Biochemist: What are we starting from?

The target, the divalent-cation tolerance protein CutA from Acanthopleuribacteraceae: MSRHQEFRWIYITCSDKAEARHIARTLLEERLVACANIFDAITSMYWWEGEIQEDQEAVVIAKSRADRFTDVKDRVRDLHSYSVPCVIALPIQEGNPDYLSWLVKETGAARD

The starting design, a 91-residue minibinder: SMIEKIKATLREAIFVMDGEMMEALEFYAKYGSPKAAEKDKEKAKMAHKMIFAGAMLAYMQMNPNYSEEEMNKVGNQAAEEFMDELKEELS

Predicted starting complex, target first:
Amino acid sequence: MSRHQEFRWIYITCSDKAEARHIARTLLEERLVACANIFDAITSMYWWEGEIQEDQEAVVIAKSRADRFTDVKDRVRDLHSYSVPCVIALPIQEGNPDYLSWLVKETGAARD
Amino acid sequence: SMIEKIKATLREAIFVMDGEMMEALEFYAKYGSPKAAEKDKEKAKMAHKMIFAGAMLAYMQMNPNYSEEEMNKVGNQAAEEFMDELKEELS
């Protein structure tokens, strides 16, 4: 019925690099995401209650089909050390068609 | 503008938050300086941090060669403007 394939950037904060690597590997092995970038730390600086805050967290940035996000969310919750992990999905606005086709292949149950 | 594009992206974003975290975000957006217990402030801070992270991610998507300094500066501005708009909608 639907012909439109939608894709997501998925941002996952993790307690440390070891957790980030474990989560990323599991999501890839289960074909829930097509790729993952792991950052040892991203420094965030932001205002909160009149004071500048500075946080560092390990981060996984993955890409997948929109229809995989519920499964990704649920799997991250199972794997994550935090009871409420930070998981954010943003729409991928544009992309190279060949790259998007590759994303479908890496996350599809179908072989075609 | 970059800021407007980021805010538009945030409106389409999916934030995985539990109900208590969503309530804390809405309370903090509506009333500002929290009168709530310390742990409600912690939930509001975490929710705010997720909005900021979403803004940073949107910036990274638009600017593949981003600098961390510019990402933090632009993302922070977009997140604050988004929160201000949310306050107006909730008031």
């Amino acid at each position: 019925m639907s012909r439109h394939q939608e894709f997501r950037w998925i941002y996952i904060t993790c307690s440390d690099k070891a957790e980030a690597r474990h989560i990323a590997r599991t999501l890839l092995e289960e074909r829930l995401v097509a790729c993952a970038n792991i950052f040892d730390a991203i420094t965030s600086m932001y205002w909160w209650e009149g004071e500048i805050q500075e946080d560092q967290e390990a981060v996984v940035i993955a890409k997948s089909r929109a229809d995989r996000f519920t499964d990704v969310k649920d799997r991250v919750r199972d794997l994550h050390s935090y009871s409420v992990p930070c998981v954010i999905a943003l729409p991928i606005q544009e992309g190279n068609p060949d790259y998007l086709s590759w994303l479908v292949k890496e996350t599809g149950a179908a072989r075609d | 503008s970059m800021i407007e594009k980021i805010k538009a992206t945030l409106r389409e974003a999916i934030f995985v938050m539990d109900g208590e975290m969503m309530e804390a975000l809405e309370f903090y957006a509506k009333y500002g300086s929290p009168k709530a217990a310390e742990k409600d402030k912690e939930k509001a801070k975490m929710a705010h941090k997720m909005i900021f992270a979403g803004a940073m991610l949107a910036y990274m998507q638009m600017n593949p060669n981003y600098s961390e300094e510019e990402m933090n500066k632009v993302g922070n501005q977009a997140a604050e403007e988004f929160m201000d708009e949310l306050k107006e909608e909730l008031s």

Structural biologist: The binder's first strand pairs with a target strand, Ile14 and Val16 making backbone hydrogen bonds to target Ala89 and Val87. Its fourth helix lies across the target's sheet, from Trp48 and Tyr46 to Tyr11 and Trp9. All structures and binding effects here come from computer prediction, not laboratory measurement.

Biochemist: Give a verdict on the binder mutation Asn72→Gln: tighter, looser, or the same?

Structural biologist: Looser, by prediction. Asn72, in the fifth helix, only grazes target Thr43, Ser44 and Met45. Glutamine is just one methylene longer, but the design cannot be placed reliably, so the contacts offer no explanation. The starting design remains the parent, the best so far.

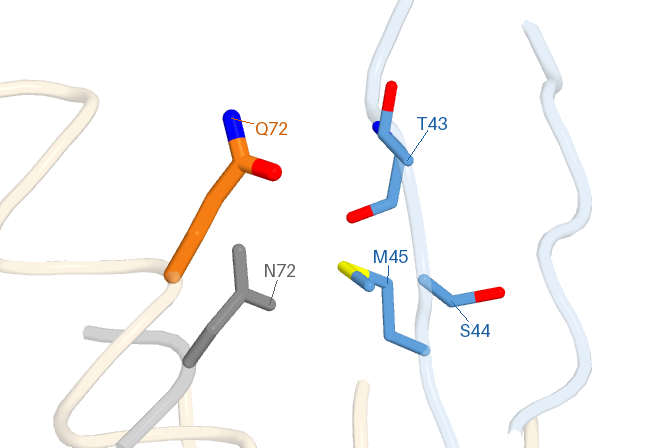
Asn72→Gln near target Thr43, Ser44 and Met45, with the old side chain gray, the new one orange and target residues blue. Throughout, dashed lines are the polar contacts of just the one model drawn; the text follows the consensus of the predictions, so the two can differ.

Biochemist: Will Tyr66→Val let the binder engage the target more strongly?

Structural biologist: No, less strongly in the model, so it is dropped. This loop tyrosine just brushes target Phe39, and with valine the binding arrangement is uncertain. The ring may support the binder's own fold.

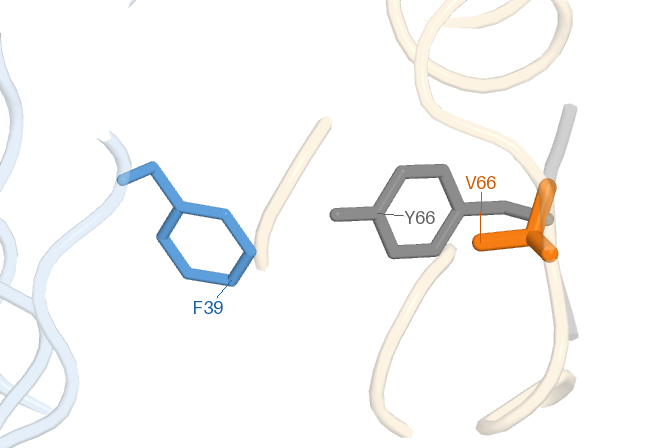
Tyr66→Val beside target Phe39.

Biochemist: What's Glu80→Arg likely to do to binding?

Structural biologist: Likely enhance it. Glu80, in the fifth helix, skims target Trp47, and arginine has no consistent partner. Elsewhere, binder Phe52 gains contact with target Met45 and binder Asn76 bonds to target Trp47's backbone, while binder Met60 and Gln61 lose contacts. The benefit may be indirect, perhaps from shedding a negative charge. This becomes the parent.

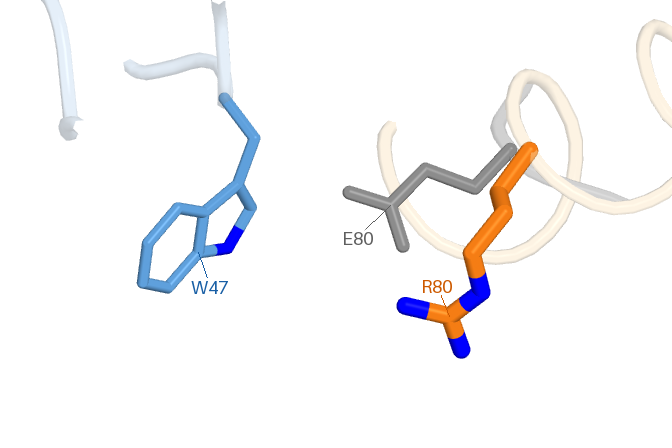
Glu80→Arg near target Trp47.

Biochemist: What verdict would you give Lys45→Gln?

Structural biologist: Very unfavourable; predicted binding drops sharply. Lys45, in the fourth helix, rests against target Trp48 and hydrogen-bonds to target Gln53. Glutamine yields no trustworthy pose, suggesting that lysine's reach or charge matters beside that ring. Lysine stays.

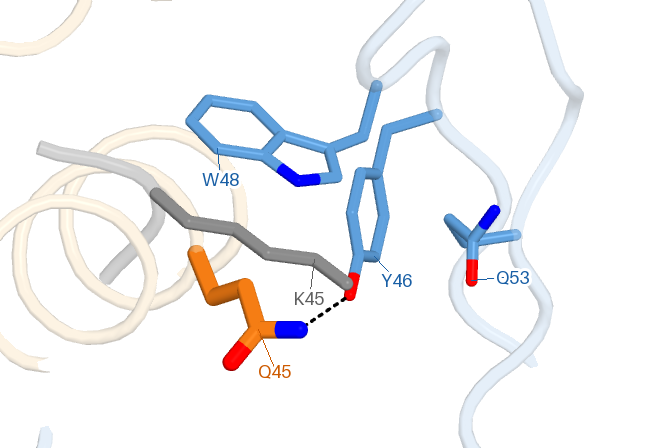
Lys45→Gln with target Tyr46, Trp48 and Gln53.

Biochemist: Assess whether Met21→Glu damages binding.

Structural biologist: It doesn't; computed binding improves. Met21, on the second strand, hardly reaches target Val84. Glutamate lies against target Phe69 and Lys73, hydrogen-bonds to Thr70 and forms a salt bridge with Lys73, plausibly anchoring this edge. Farther off, binder Lys41 pairs with target Glu49 and binder Arg80 settles on target Trp47, though binder Tyr28 and Pro34 lose their contacts. This is the new parent.

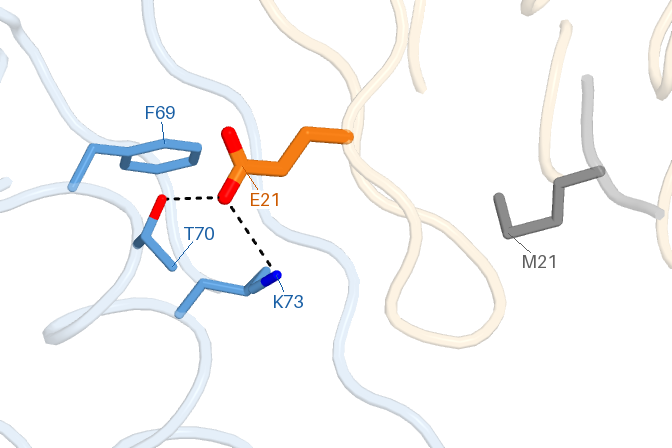
Met21→Glu with target Phe69, Thr70 and Lys73, the old binder superimposed on the new pose.

Biochemist: Determine whether binding rises after Arg80→Gln.

Structural biologist: No, it stays about flat in the prediction. Glutamine keeps only a glancing contact with target Trp47, so arginine's packing there seems dispensable. That fits the idea that removing glutamate is what counts. The parent keeps arginine.

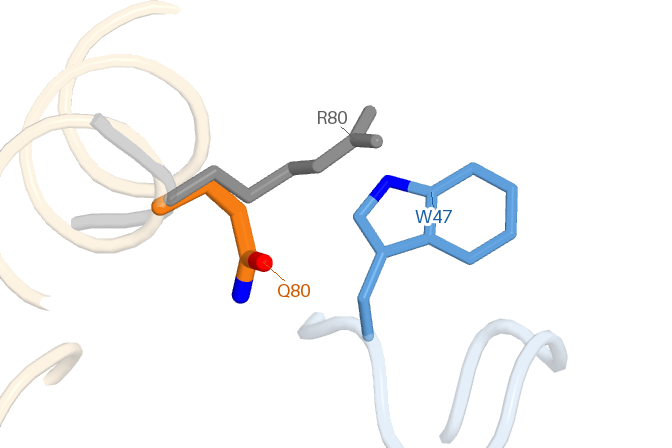
Arg80→Gln beside target Trp47.

Biochemist: And Phe15→Asn: tighter, looser, or the same?

Structural biologist: Predicted to be much looser, and discarded. Phe15, on the first strand, packs against target Ile88, whereas the small, polar asparagine finds no lasting contact. The binder shifts, gaining contacts around target Trp48 but losing the backbone bond from binder Val16 to target Val87. The ring probably holds the paired strands in place.

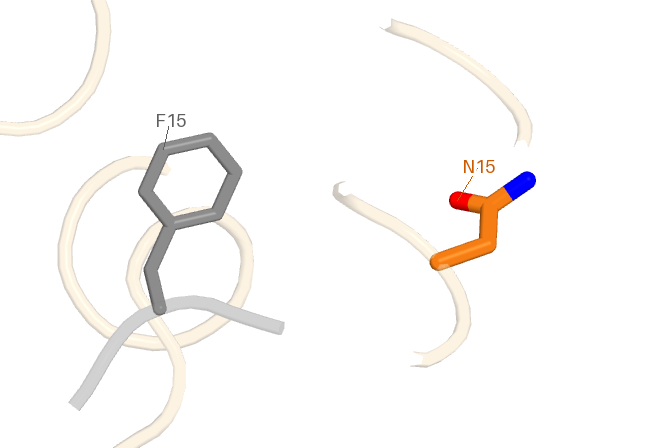
Phe15→Asn, with the old binder overlaid on the new pose.

Biochemist: Will Gly19→Phe together with Arg80→Gln make the binder engage more strongly?

Structural biologist: No, about as strongly, as modelled. In its loop, Gly19 makes a backbone hydrogen bond to target Lys73; phenylalanine instead lies on target Arg77, Val84 and Pro85. Gln80 again loosens the contact with target Trp47. Since that mutation is neutral alone, exchanging the hydrogen bond for packing looks like an even trade. Neither is kept.

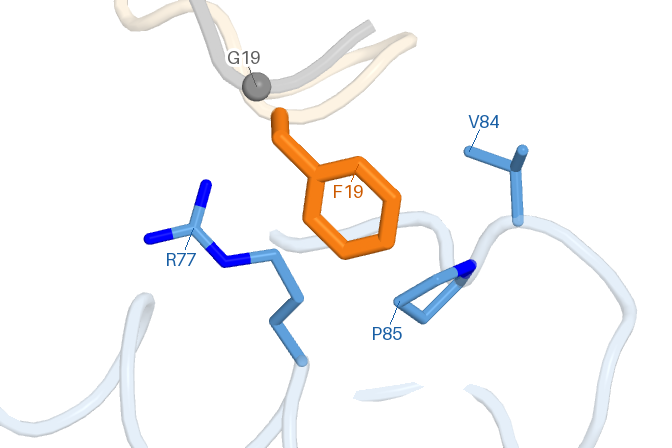
Gly19→Phe with target Arg77, Val84 and Pro85.

Biochemist: What are Ala44→Asp and His48→Tyr likely to do together?

Structural biologist: Likely nothing much, so the parent stands. Both fourth-helix positions touch target Trp48 before and after. Tyrosine also reaches target Tyr46, while aspartate brings a negative charge near target Glu49. Extra packing and repulsion might cancel, or each might matter little.

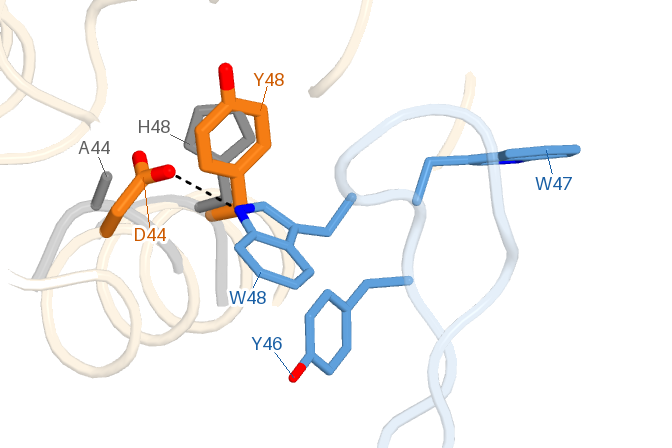
His48→Tyr and Ala44→Asp with target Tyr46, Trp47 and Trp48.

Biochemist: What verdict would you give Val16→Tyr?

Structural biologist: Unfavourable; expected binding goes down. Tyrosine preserves the backbone bond to target Val87 and the packing against Val87 and Lys73, but loses valine's contact with target Phe69. A compact, branched side chain seems to fit this strand position better, and valine stays.

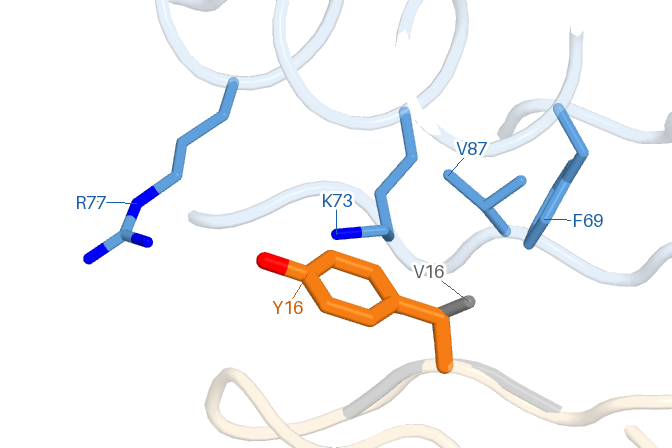
Val16→Tyr with target Phe69, Lys73, Arg77 and Val87.

Biochemist: Assess whether Glu12→Val plus Phe52→Ile damages binding.

Structural biologist: It does; predicted binding suffers badly. In the first helix, Val12 still touches target Pro91 but cannot make glutamate's hydrogen bond to target Gln93. In the fourth, Phe52 covers target Ser44, Met45 and Tyr46, whereas isoleucine only skims Tyr11, Ile42, Thr43 and Ser44. Binder Asn76 also loses its bond to target Met45's backbone. Either mutation could be responsible, and both are dropped.

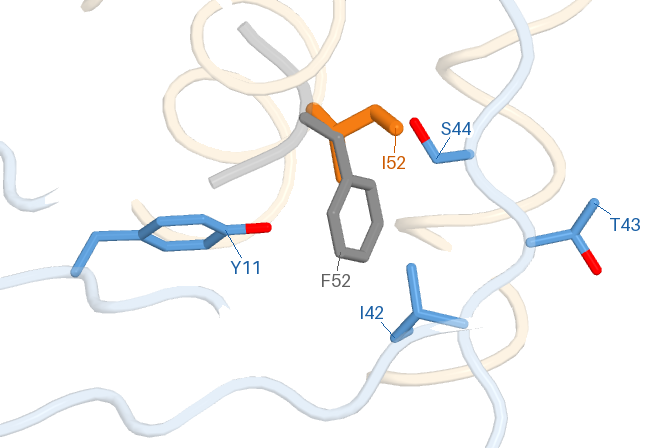
Phe52→Ile with target Tyr11, Ile42, Thr43 and Ser44, the old binder superimposed on the new pose.

Biochemist: Does binding rise after Ala44→Leu with Leu57→Trp?

Structural biologist: No, it falls steeply in the model. Leu44 touches target Trp48 as alanine does. Leu57, in the fourth helix, sits among target Trp9, Tyr11, Ile61 and Leu90; tryptophan gives up Leu90 and reaches Phe39, while binder Gln61 loses its bond to target Pro91's backbone. The rigid ring may be too bulky, though Leu44 could share the blame. The parent is unchanged.

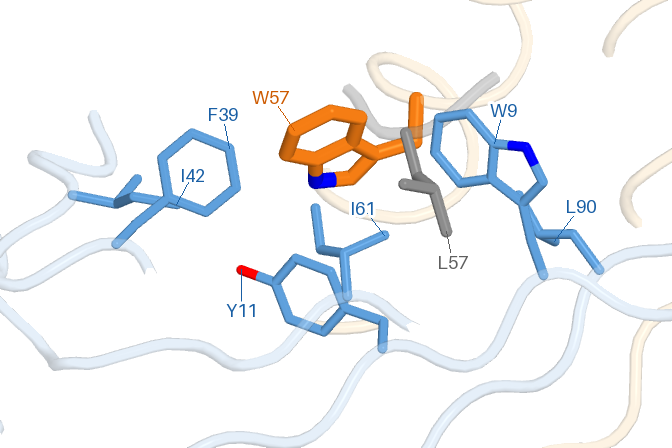
Leu57→Trp with target Trp9, Tyr11, Phe39, Ile42, Ile61 and Leu90.

Biochemist: Your verdict on Glu21→Trp: tighter, looser, or the same?

Structural biologist: Looser, the prediction says, so it is set aside. Tryptophan covers target Phe69, Thr70 and Lys73, but without glutamate's hydrogen bond and salt bridge. Packing apparently cannot replace those polar interactions.

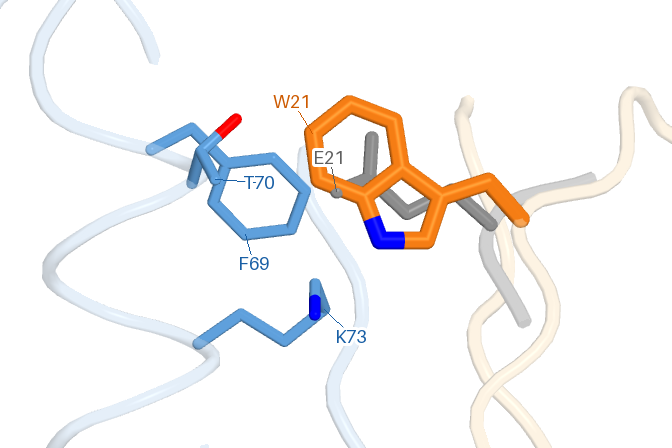
Glu21→Trp with target Phe69, Thr70 and Lys73.

Biochemist: Will Glu21→Ala let the binder engage more strongly?

Structural biologist: No, far less strongly by prediction, and no dependable pose emerges. Alanine has neither the charge to pair with target Lys73 nor the bulk that tryptophan offers, which may explain the larger loss. Glutamate stays.

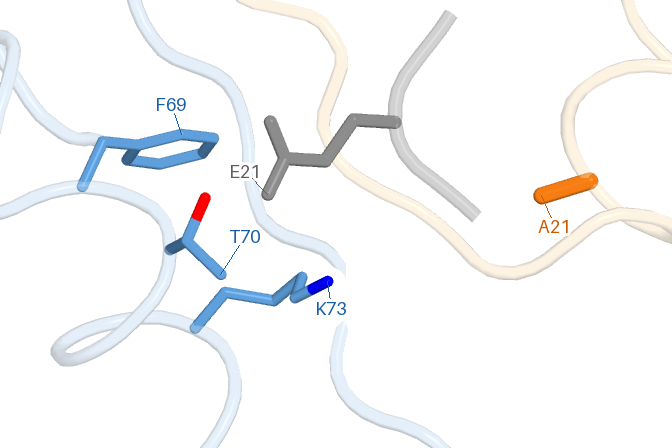
Glu21→Ala with target Phe69, Thr70 and Lys73, the variant overlaid on the earlier design's pose.

Biochemist: What are Gly54→Ala and Leu57→Met likely to do to binding?

Structural biologist: Likely enhance it. Like glycine, Ala54 only brushes target Ile88 and Leu90, though alanine generally steadies a helix. Met57 keeps leucine's contacts with target Trp9, Tyr11, Ile61 and Leu90 and adds Ile88, so its flexible chain may fill this hydrophobic patch better. Their contributions cannot be separated, and both enter the parent.

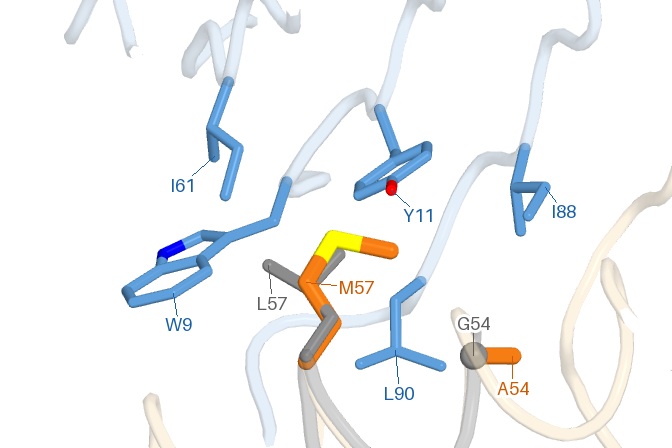
Leu57→Met and Gly54→Ala with target Trp9, Tyr11, Ile61, Ile88 and Leu90.

Biochemist: What verdict would you give Phe15→Trp with Tyr66→Glu?

Structural biologist: Unfavourable; modelled binding goes down, and neither is kept. Trp15 still packs against target Ile88, while Glu66 loses tyrosine's slight contact with target Phe39. Despite some new contacts, binder Met57 leaves target Ile88, binder Met60 leaves target Ile61, and binder Lys45 loses its bond to target Gln53. Valine at 66 also fares worse, so tryptophan need not be the cause.

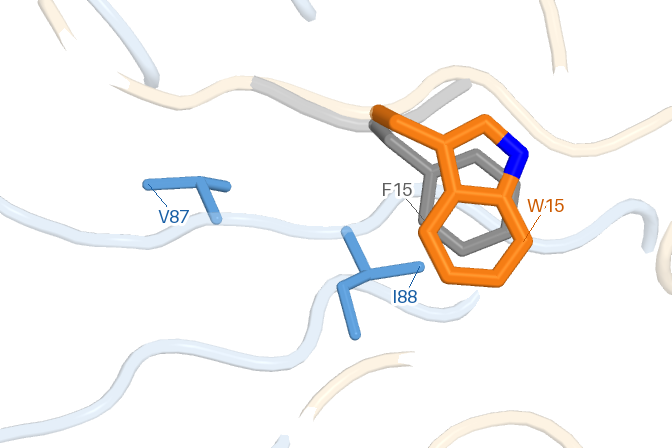
Phe15→Trp with target Val87 and Ile88.

Biochemist: Which design comes out best overall?

Structural biologist: The one carrying Met21→Glu, Gly54→Ala, Leu57→Met and Glu80→Arg. It is predicted to bind far better than the starting design, with a confidently modelled interface.

Its sequence: SMIEKIKATLREAIFVMDGEEMEALEFYAKYGSPKAAEKDKEKAKMAHKMIFAAAMMAYMQMNPNYSEEEMNKVGNQAAREFMDELKEELS

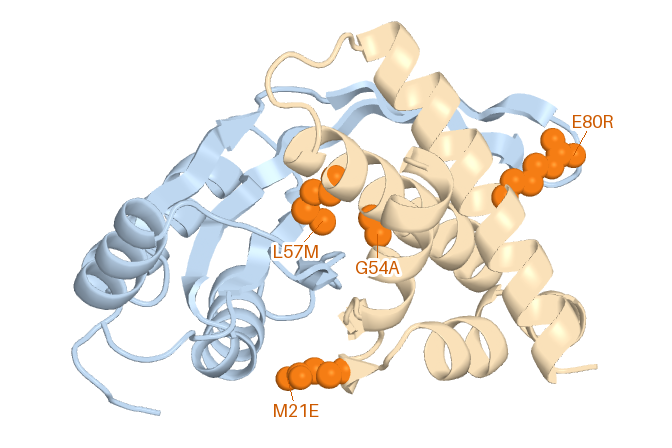
The whole final complex, with the target pale blue, the binder pale orange and side chains that differ from the start as orange spheres.

Biochemist: So what does this target want from a binder?

Structural biologist: The predictions favor a strand paired with target Val87 and Ala89, carrying phenylalanine at 15 against target Ile88 and compact valine at 16 against target Phe69. Beside it, binder position 21 does best with glutamate, matched to target Thr70 and Lys73.

Along the fourth helix, they favor lysine at 45 by target Trp48 and Gln53. With less certainty, since these positions change only in pairs, they favor phenylalanine at 52 over target Ser44 to Tyr46, alanine at 54, methionine at 57 in the patch around target Trp9 and Tyr11, and the first helix's Glu12 by target Gln93. Binder Lys49's salt bridges to target Asp55 and Glu57 persist but are untested.

They argue against glutamate at 80, a small polar residue at 15, a large ring at 16 and perhaps 57, and giving up the charge at 21 or 45. Binder Tyr66 and Asn72 also look best left alone, although they hardly touch the target.